# Mutations at the interface of an antibody Fv with a Roseateles protein

The surface covered by the starting antibody Fv consisted of strands and neighbouring loops of a putative restriction endonuclease domain-containing protein from Roseateles. It mixed cysteine, methionine and proline side chains with acidic and basic ones. All effects on binding described here were inferred from computed structures, and none was tested in the laboratory.

Target sequence: MAYPQTTKQCMTSDEFLAWSSDDGLRYELIDGQTIVMQTPIDRHQTVMGNIWLACRQHLKDTACTAYMALDVRVDDANCLVPDVFVTCGREDKATPRGKTHVPLVVEVLSPSTAAFDRNGKFARYRRLPALCEYMLVDVERLSTEVHRRCPDGAWEVLRHSAADIVELMSIDLQLRGDLIFADLERAA

Starting design: VH: QVQLVQSGAEVKKPGASVKVSCKASGYTFTSYAIHWVRQAPGQGLEWMGYIQPENGETSYHQNFKDRVTMTRDTSISTAYMELSRLRSDDTAVYYCARLATVKRSVYGMGIWGQGTTVTVSS VL: DIVMSQSPSSLSASVGDRVTITCKSSQSEEYAPPAMMYFAWYQQKPGKSPKLLIYWAKRLASGVPDRFSGSGSGTDFTLTISSLQPEDFATYYCQQGFGVMTFGQGTKLEIK

The two are predicted to dock like this:
């Protein structure tokens, strides 16, 4: 799927979070421009839900919470909507949209957005001061990669196949590959 | 095997500079930052900064920012730490160190050089 | 900068004793990466380079005996030696850091 046409509007994150489009569409803010979000398919939603549920159950009775498809405020010009993310921030509990203390972001790839998710979105998510891990999930290949921030500020990449255990160190979770890819329609 | 081998002991006068080398072997030099840590006699460990050998980018502790320069030569897998305008309280053992592994995400400094003693006296 | 405060500064103990060393970080958890990921313990003997004992606050480094354990999260961390051995008399340092790394002042463990 092609990425939707952008409008030439210079909008701040504060304006975006207060904004309602009234057209029934969902948006991200990327460099001050509103971008229409893609409609997901069943395989995408199943993986997103599997990951969210595992994180939610693991984080029960902790200070951290996993969300699906909610705004993350990266900076004054960027509000992105990850498929799954975790926040542990005290102030985020009082902030309905535009969470800022985000140690973990998960994006489930679609064919039309995969290149941007790997490069453009990751470059922006790295501006989040608390980000430790950025996980990309390929539902076609049944594989994952985790970008993890090292103590010296460098980023390492850990790649996994469908049978592997994925370590999400930012939330101290070992996430089984057979859980991530469970119950997919039209199994690979 | 993974090794960091440092240059030998130095005796310097106040106001001089010292340049300590750290030669890496047994791994891909450009894949890991080289950290520098010093220890004055009878004192604790003091982190000085690091260099990313791939691109030469550095991060220095504020206490050393005006006096330290970290460089590398990727052709010989060697990192350098130069400390200028030496004072007597710069007398210390200077270590280079590296994270234990990348692929297992061991986020501690598990590989250390043997240390280089720098003595600053008049 | 992060300040790492170890307690006690020195300790005398006998072989076979259980020893506990604590470390408190001044790092605010708000807007910071999870502190546990970047927390480590080191052992250093006189004239030797430091040796990594514990990383990620609680995981043993390769070759470290299981009498060593680490615990804690947030700002409070603990190193425990369950039954002290002669080779464990050394100085112990905590370390935390993301971008800027900081060591605690050290805890010297001596034979009583």
């Amino acid at each position: 799927m092609a990425y939707p046409q952008t409008t030439k509007q210079c909008m701040t994150s504060d304006e975006f979070l207060a904004w309602s489009s009234d057209d029934g569409l969902r948006y991200e803010l990327i460099d001050g421009q509103t971008i229409v979000m893609q409609t997901p398919i069943d395989r995408h939603q199943t993986v997103m839900g599997n990951i969210w549920l595992a994180c939610r159950q693991h984080l029960k009775d902790t200070a951290c919470t996993a969300y699906m498809a909610l705004d993350v405020r990266v900076d004054d010009a960027n509000c992105l909507v990850p498929d799954v993310f975790v926040t542990c921030g005290r102030e985020d509990k009082a902030t309905p949209r535009g969470k800022t203390h985000v140690p973990l972001v998960v994006e489930v790839l679609s064919p039309s957005t995969a290149a941007f998710d790997r490069n453009g979105k990751f470059a922006r998510y790295r501006r989040l001061p608390a980000l430790c891990e950025y996980m990309l999930v390929d539902v076609e290949r049944l594989s994952t990669e985790v970008h993890r921030r090292c103590p010296d500020g460098a980023w390492e990449v850990l790649r996994h196949s469908a049978a592997d255990i994925v370590e999400l160190m930012s939330i101290d979770l070992q996430l089984r590959g057979d859980l991530i890819f469970a119950d997919l329609e039209r199994a690979a | 095997q993974v090794q960091l081998v440092q240059s030998g002991a130095e005796v310097k006068k106040p106001g001089a500079s010292v340049k300590v080398s750290c030669k890496a072997s047994g791994y891909t030099f450009t894949s890991y930052a080289i950290h520098w840590v010093r220890q004055a006699p009878g004192q604790g460990l003091e982190w000085m900064g690091y260099i990313q050998p791939e691109n030469g980018e550095t991060s220095y502790h504020q206490n050393f920012k005006d006096r330290v320069t970290m460089t590398r030569d990727t052709s010989i897998s060697t990192a350098y730490m130069e400390l200028s305008r030496l004072r007597s309280d710069d007398t210390a053992v200077y270590y280079c160190a590296r994270l234990a592994t990348v692929k297992r995400s061991v986020y501690g400094m598990g590989i250390w050089g043997q240390g280089t003693t720098v003595t600053v006296s008049s | 900068d992060i300040v790492m405060s170890q307690s006690p500064s020195s300790l005398s103990a006998s072989v076979g004793d259980r020893v506990t060393i604590t470390c408190k970080s001044s790092q605010s958890e708000e807007y910071a990466p999870p502190a546990m990921m970047y927390f480590a313990w080191y052992q250093q003997k006189p004239g030797k380079s430091p040796k990594l004992l514990i990383y990620w606050a609680k995981r043993l480094a390769s070759g470290v005996p299981d009498r060593f354990s680490g615990s804690g999260s947030g700002t409070d961390f603990t190193l425990t030696i369950s039954s002290l051995q002669p080779e464990d008399f050394a100085t112990y340092y905590c370390q935390q850091g993301f971008g800027v790394m900081t060591f605690g002042q050290g805890t010297k463990l001596e034979i009583k």

Binder residues carry the prefix HC (heavy chain) or LC (light chain), and residues without a prefix belong to the target. Numbering is sequential along each chain and follows no antibody scheme. Each variant was made from, and compared with, the reference: the best design up to that point, initially the starting design.

## LC methionine 37 to valine

With LC methionine 37 mutated to valine, the variant was predicted to bind worse, and the reference stood. The methionine had lain against Cys132, Arg148, Met169 and Ser170, whereas valine reached only Cys132 and Ser170. The branched side chain was probably too short to span this patch.

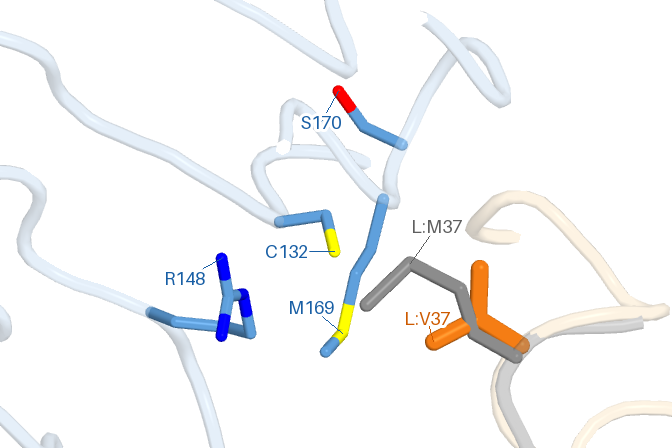
LC methionine 37 to valine beside Cys132, Arg148, Met169 and Ser170, with the old side chain gray, the new one orange and target residues blue. In every panel, a dashed line is a polar contact in that particular model; a bond that most other predictions lack is treated as absent in the text.

## LC proline 33 to methionine

Mutating LC proline 33 to methionine was predicted to be advantageous, and this variant became the reference. Proline had rested on Ala130 and Cys132; methionine instead reached Cys64 and Ile171, plausible partners for a flexible, nonpolar side chain. Elsewhere, HC Ser105 and HC Tyr107 gained contact with Met169, and LC Trp56 with Glu167.

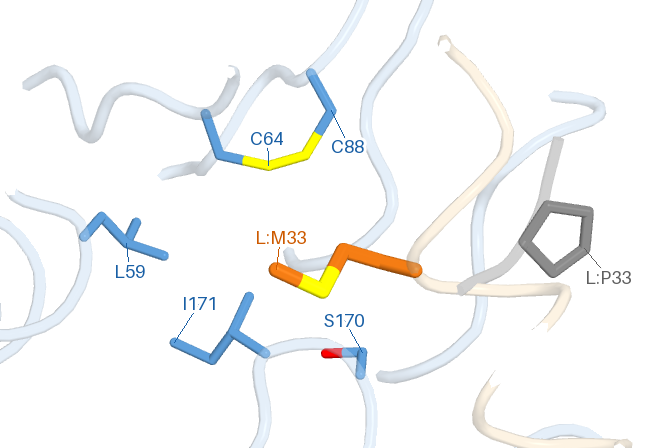
LC proline 33 to methionine near Leu59, Cys64 and Ile171, with the old binder laid onto the new pose.

## HC arginine 104 to tyrosine and HC tyrosine 107 to lysine

Together, HC arginine 104 to tyrosine and HC tyrosine 107 to lysine made the modelled interaction far weaker and were discarded. HC Arg104 had only grazed Leu158, but HC Tyr107 had covered Arg148, Cys150, Pro151, Glu156 and Met169 and hydrogen-bonded to Glu156. The variant could not be placed reliably on the target. Loss of that ring seemed the likelier cause, although neither mutation was tested alone.

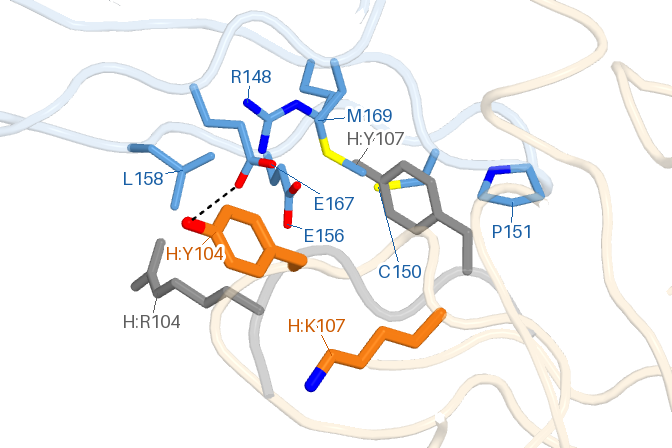
HC tyrosine 107 to lysine and HC arginine 104 to tyrosine, with Arg148, Cys150, Pro151, Glu156 and Leu158.

## LC proline 34 to glycine

LC proline 34 to glycine was predicted to be tolerated, but brought no gain and was not kept. Packing against Cys132 dwindled to glancing contact with Cys132 and Ser170. HC Tyr107 also left Met169, and LC Trp56 lost its hydrogen bond to the Met169 backbone. The contacts did not explain why these losses cost so little.

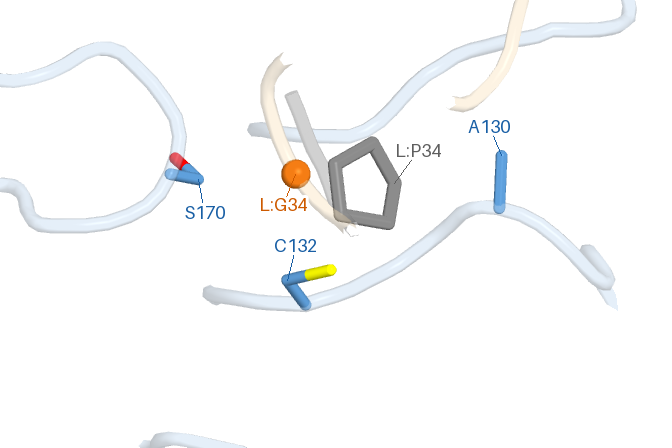
LC proline 34 to glycine near Ala130, Cys132 and Ser170.

## HC serine 105 to alanine and LC arginine 59 to serine

The variant combining HC serine 105 to alanine with LC arginine 59 to serine was predicted to bind far worse and was dropped. HC Ser105 had hydrogen-bonded to Arg148 and Glu156 and touched Met169; alanine, lacking the hydroxyl, merely brushed Arg148 and Glu156. The salt bridge from LC Arg59 to Glu167 also disappeared. Either polar loss could have contributed.

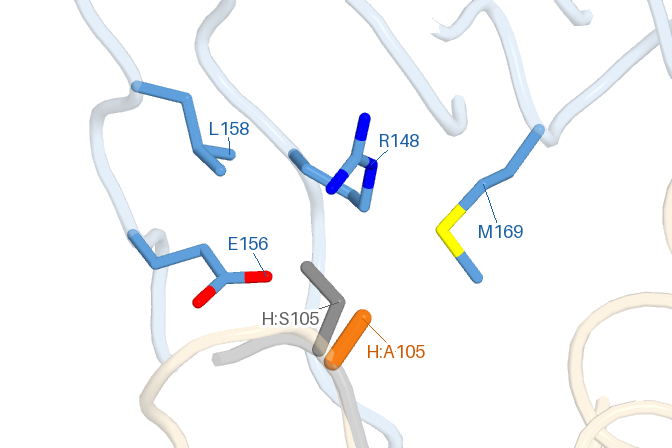
HC serine 105 to alanine beside Arg148, Glu156, Leu158 and Met169.

## LC glycine 99 to tyrosine

LC glycine 99 to tyrosine left predicted binding about the same, so the reference was retained. Glycine had made a backbone-to-backbone hydrogen bond with Pro151. Tyrosine instead lay against Pro129 and bonded to its backbone, while LC Phe98 lost contact with Arg149. Gains and losses apparently balanced.

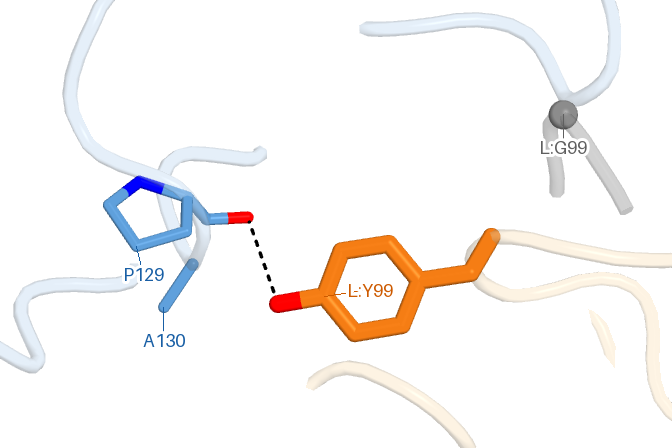
LC glycine 99 to tyrosine near Pro129 and Ala130, with the old binder laid onto the new pose.

## LC methionine 37 to alanine

Shortening LC methionine 37 to alanine was predicted to be severely damaging, and methionine stayed. Alanine kept contact with Met169 but lost Cys132, Arg148 and Ser170. Other contacts also went, including that of HC Leu99 with Pro151, although LC Phe98 gained Ala130. Taken with the valine variant, this suggested that the patch needed a long side chain to fill it.

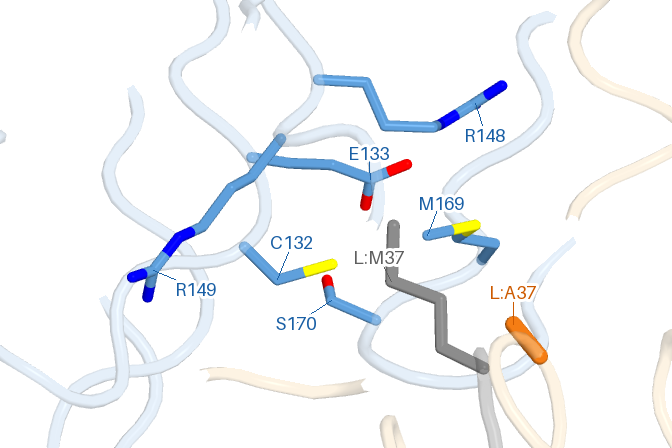
LC methionine 37 to alanine among Cys132, Arg148, Met169 and Ser170.

## HC tyrosine 107 to arginine and LC phenylalanine 98 to serine

HC tyrosine 107 to arginine, paired with LC phenylalanine 98 to serine, greatly weakened the modelled interaction, and neither was kept. The tyrosine had covered the surface around Arg148 and Glu156, and the phenylalanine had leaned on Arg149. No dependable bound arrangement emerged without them. Arginine may have been repelled by Arg148, but its effect could not be separated from the loss of the rings.

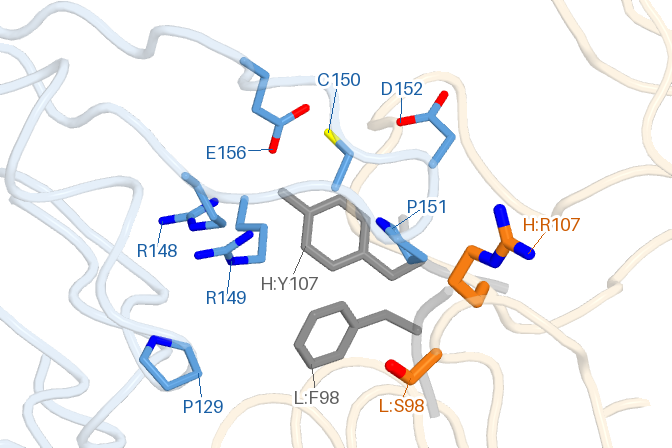
HC tyrosine 107 to arginine and LC phenylalanine 98 to serine, with Arg148, Arg149, Pro151 and Glu156.

## HC serine 105 to tyrosine and LC phenylalanine 98 to tryptophan

With HC serine 105 to tyrosine and LC phenylalanine 98 to tryptophan, the Fv was predicted to bind worse, leaving the reference unchanged. The tyrosine lay against Glu167 and Met169 but gave up the serine's hydrogen bonds to Arg148 and Glu156. Tryptophan kept Arg149 and added Cys132, while LC Tyr38 lost Cys132 and LC Met33 lost Ile171. The added bulk seemingly displaced useful contacts.

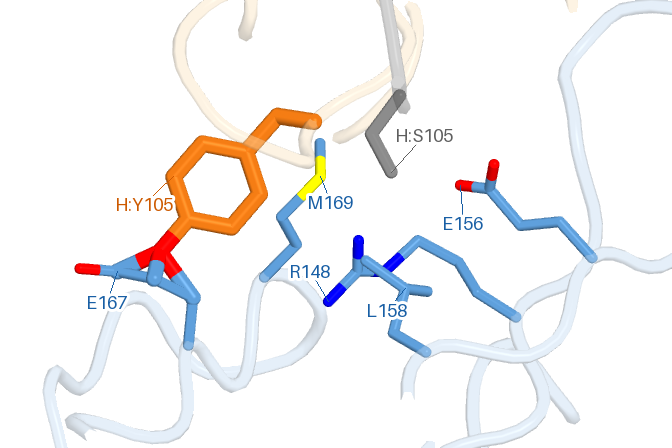
HC serine 105 to tyrosine beside Arg148, Glu156, Glu167 and Met169.

## HC tyrosine 50 to histidine and HC serine 105 to tyrosine

Combining HC tyrosine 50 to histidine with HC serine 105 to tyrosine was predicted to be highly damaging, and the variant was set aside. HC Tyr50 had rested on Asp152 and bonded to its backbone, whereas histidine scarcely reached it. HC Tyr105 contacted Arg148 and Met169 without the serine's hydrogen bonds, and HC Tyr107 lost its hold on Glu156. This again pointed to a need for a small polar residue at HC position 105, though only through paired mutations.

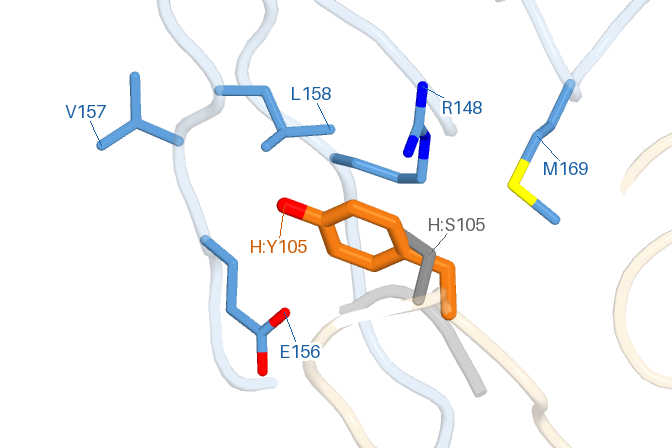
HC serine 105 to tyrosine with Arg148, Glu156, Val157, Leu158 and Met169.

## LC glutamate 30 to aspartate and LC methionine 36 to lysine

LC glutamate 30 to aspartate and LC methionine 36 to lysine together strengthened the modelled interaction, and both entered the reference. Aspartate preserved the glutamate's contacts with Gly89, His101 and the Arg90 backbone, and added packing and a salt bridge with Arg90. Lysine replaced the methionine's packing on Asp172 with a salt bridge. Each now met an opposite charge, although this variant could not apportion the benefit.

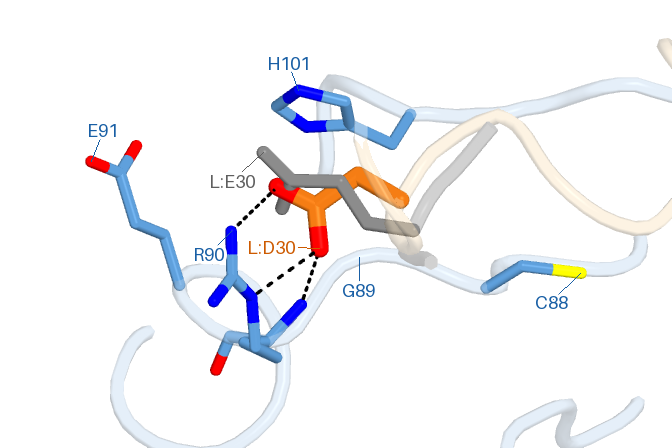
LC glutamate 30 to aspartate beside Gly89, Arg90, Glu91 and His101.

## LC methionine 33 to phenylalanine and LC alanine 61 to histidine

The variant carrying LC methionine 33 to phenylalanine and LC alanine 61 to histidine was predicted to bind better and became the reference. Phenylalanine retained Cys64 and Ile171 and extended to Leu59, Ser170 and Asp172. HC Val102 gained contact with Cys150, while LC Pro34 lost Pro103. LC position 61 made no lasting target contact before or after, so fuller packing by the ring was the likelier explanation, though it was not isolated.

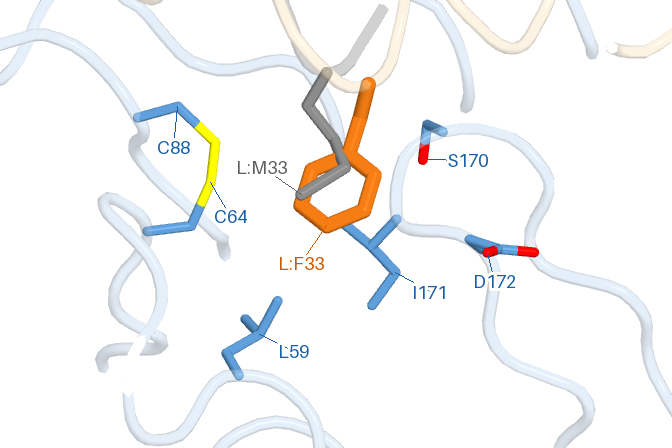
LC methionine 33 to phenylalanine among Leu59, Cys64, Ser170, Ile171 and Asp172.

## HC valine 102 to histidine and LC aspartate 30 to tryptophan

After HC valine 102 to histidine and LC aspartate 30 to tryptophan, the modelled interaction became much weaker, and both were rejected. Histidine lost the valine's contact with Cys150. Tryptophan, bulky and uncharged, gave up the aspartate's contacts with Gly89 and Arg90 and only skimmed His101. The binder shifted on the target, and LC Ser28 also lost its hydrogen bond to Arg90. Either mutation might have driven the shift.

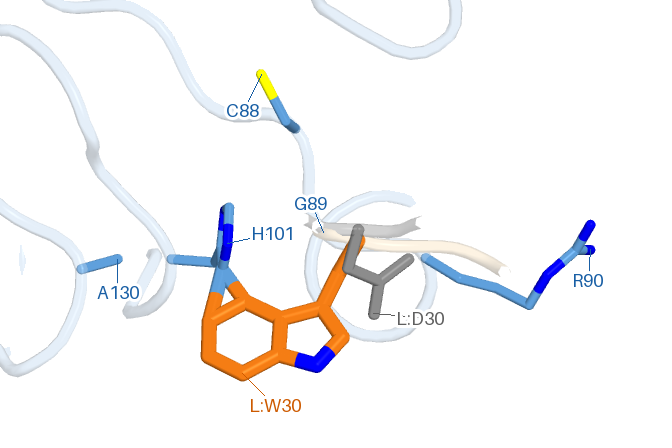
LC aspartate 30 to tryptophan near Gly89, Arg90 and His101.

## HC tyrosine 107 to aspartate and LC tyrosine 31 to phenylalanine

HC tyrosine 107 to aspartate with LC tyrosine 31 to phenylalanine was predicted to be very damaging and was not carried forward. Of the broad footprint of HC Tyr107, aspartate kept only a faint contact with Pro151, and HC Ser105 lost its bond to Arg148. LC Phe31 preserved packing on His101 and Ala130 and added Pro129. Suspicion therefore fell on the aspartate, which replaced a ring with a negative charge near Glu156.

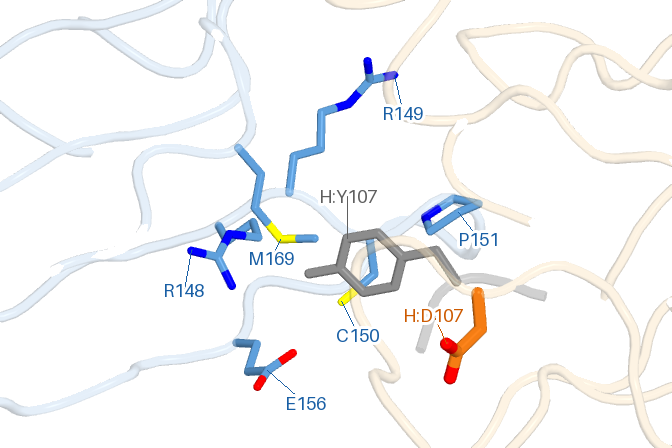
HC tyrosine 107 to aspartate beside Arg148, Cys150, Pro151, Glu156 and Met169.

## LC aspartate 30 to glutamate

On returning LC aspartate 30 to glutamate, the Fv was predicted to bind far worse, so aspartate remained. Glutamate still contacted Gly89, His101 and the Arg90 backbone, but lost the salt bridge and packing with Arg90. LC Ser28 also let go of Arg90, HC Val102 of Cys150, and HC Tyr107 of Met169. Because charge was unchanged, this single mutation implied that side-chain length mattered, and supported a role for aspartate in the earlier paired gain.

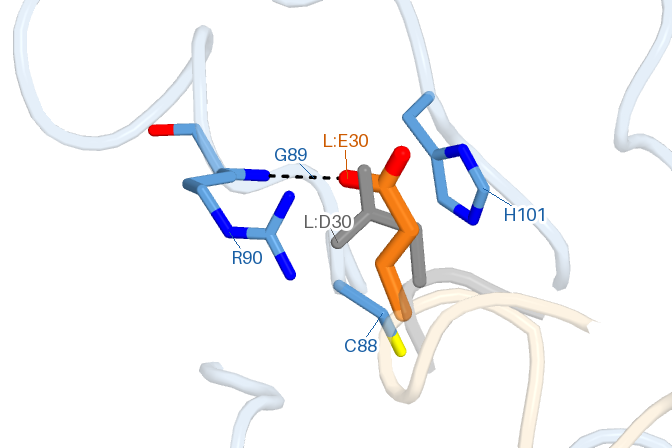
LC aspartate 30 to glutamate with Cys88, Gly89, Arg90 and His101.

## HC alanine 100 to serine

HC alanine 100 to serine was predicted to be neutral and was not adopted. Neither residue made persistent contact with the target, so the added hydroxyl presumably found no partner there.

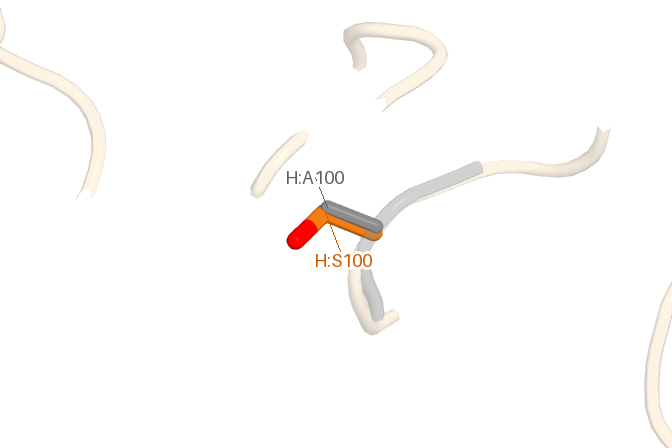
HC alanine 100 to serine, with no target residue close enough to be drawn.

## The final design and the target's preferences

The best design overall was the reference formed by LC methionine 33 to phenylalanine and LC alanine 61 to histidine. It differed from the start at LC Asp30, LC Phe33, LC Lys36 and LC His61, had a confidently modelled interface, and was predicted to bind far better than the starting Fv.

Final design: VH: QVQLVQSGAEVKKPGASVKVSCKASGYTFTSYAIHWVRQAPGQGLEWMGYIQPENGETSYHQNFKDRVTMTRDTSISTAYMELSRLRSDDTAVYYCARLATVKRSVYGMGIWGQGTTVTVSS VL: DIVMSQSPSSLSASVGDRVTITCKSSQSEDYAFPAKMYFAWYQQKPGKSPKLLIYWAKRLHSGVPDRFSGSGSGTDFTLTISSLQPEDFATYYCQQGFGVMTFGQGTKLEIK

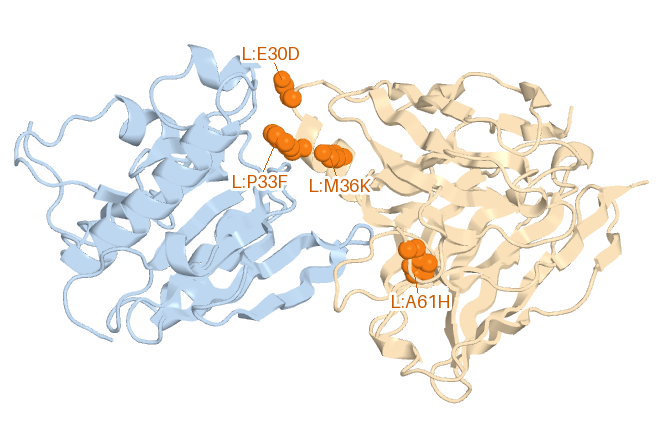
The final complex, with the target pale blue, the binder pale orange and side chains that differ from the start as orange spheres.

On the light chain, the predictions favored a long nonpolar side chain at LC position 37, spanning Cys132 and Met169, and a large hydrophobic one at LC position 33, against Cys64 and Ile171. They also favored complementary charge, most clearly a short aspartate at LC position 30 facing Arg90. LC Lys36 and LC Lys58 at Asp172, and LC Arg59 at Glu167, fitted that pattern without being tested singly.

On the heavy chain, paired mutations suggested a preference for HC Tyr107 and the small hydroxyl-bearing HC Ser105 at Arg148 and Glu156, and for HC Tyr50 at Asp152. LC positions 34 and 99 and HC position 100 accepted the substitutions tried. The predictions argued against shortening LC Met37 or enlarging LC Asp30 and, less directly, against placing a charge at HC position 107 or sacrificing the hydrogen bonds of HC Ser105.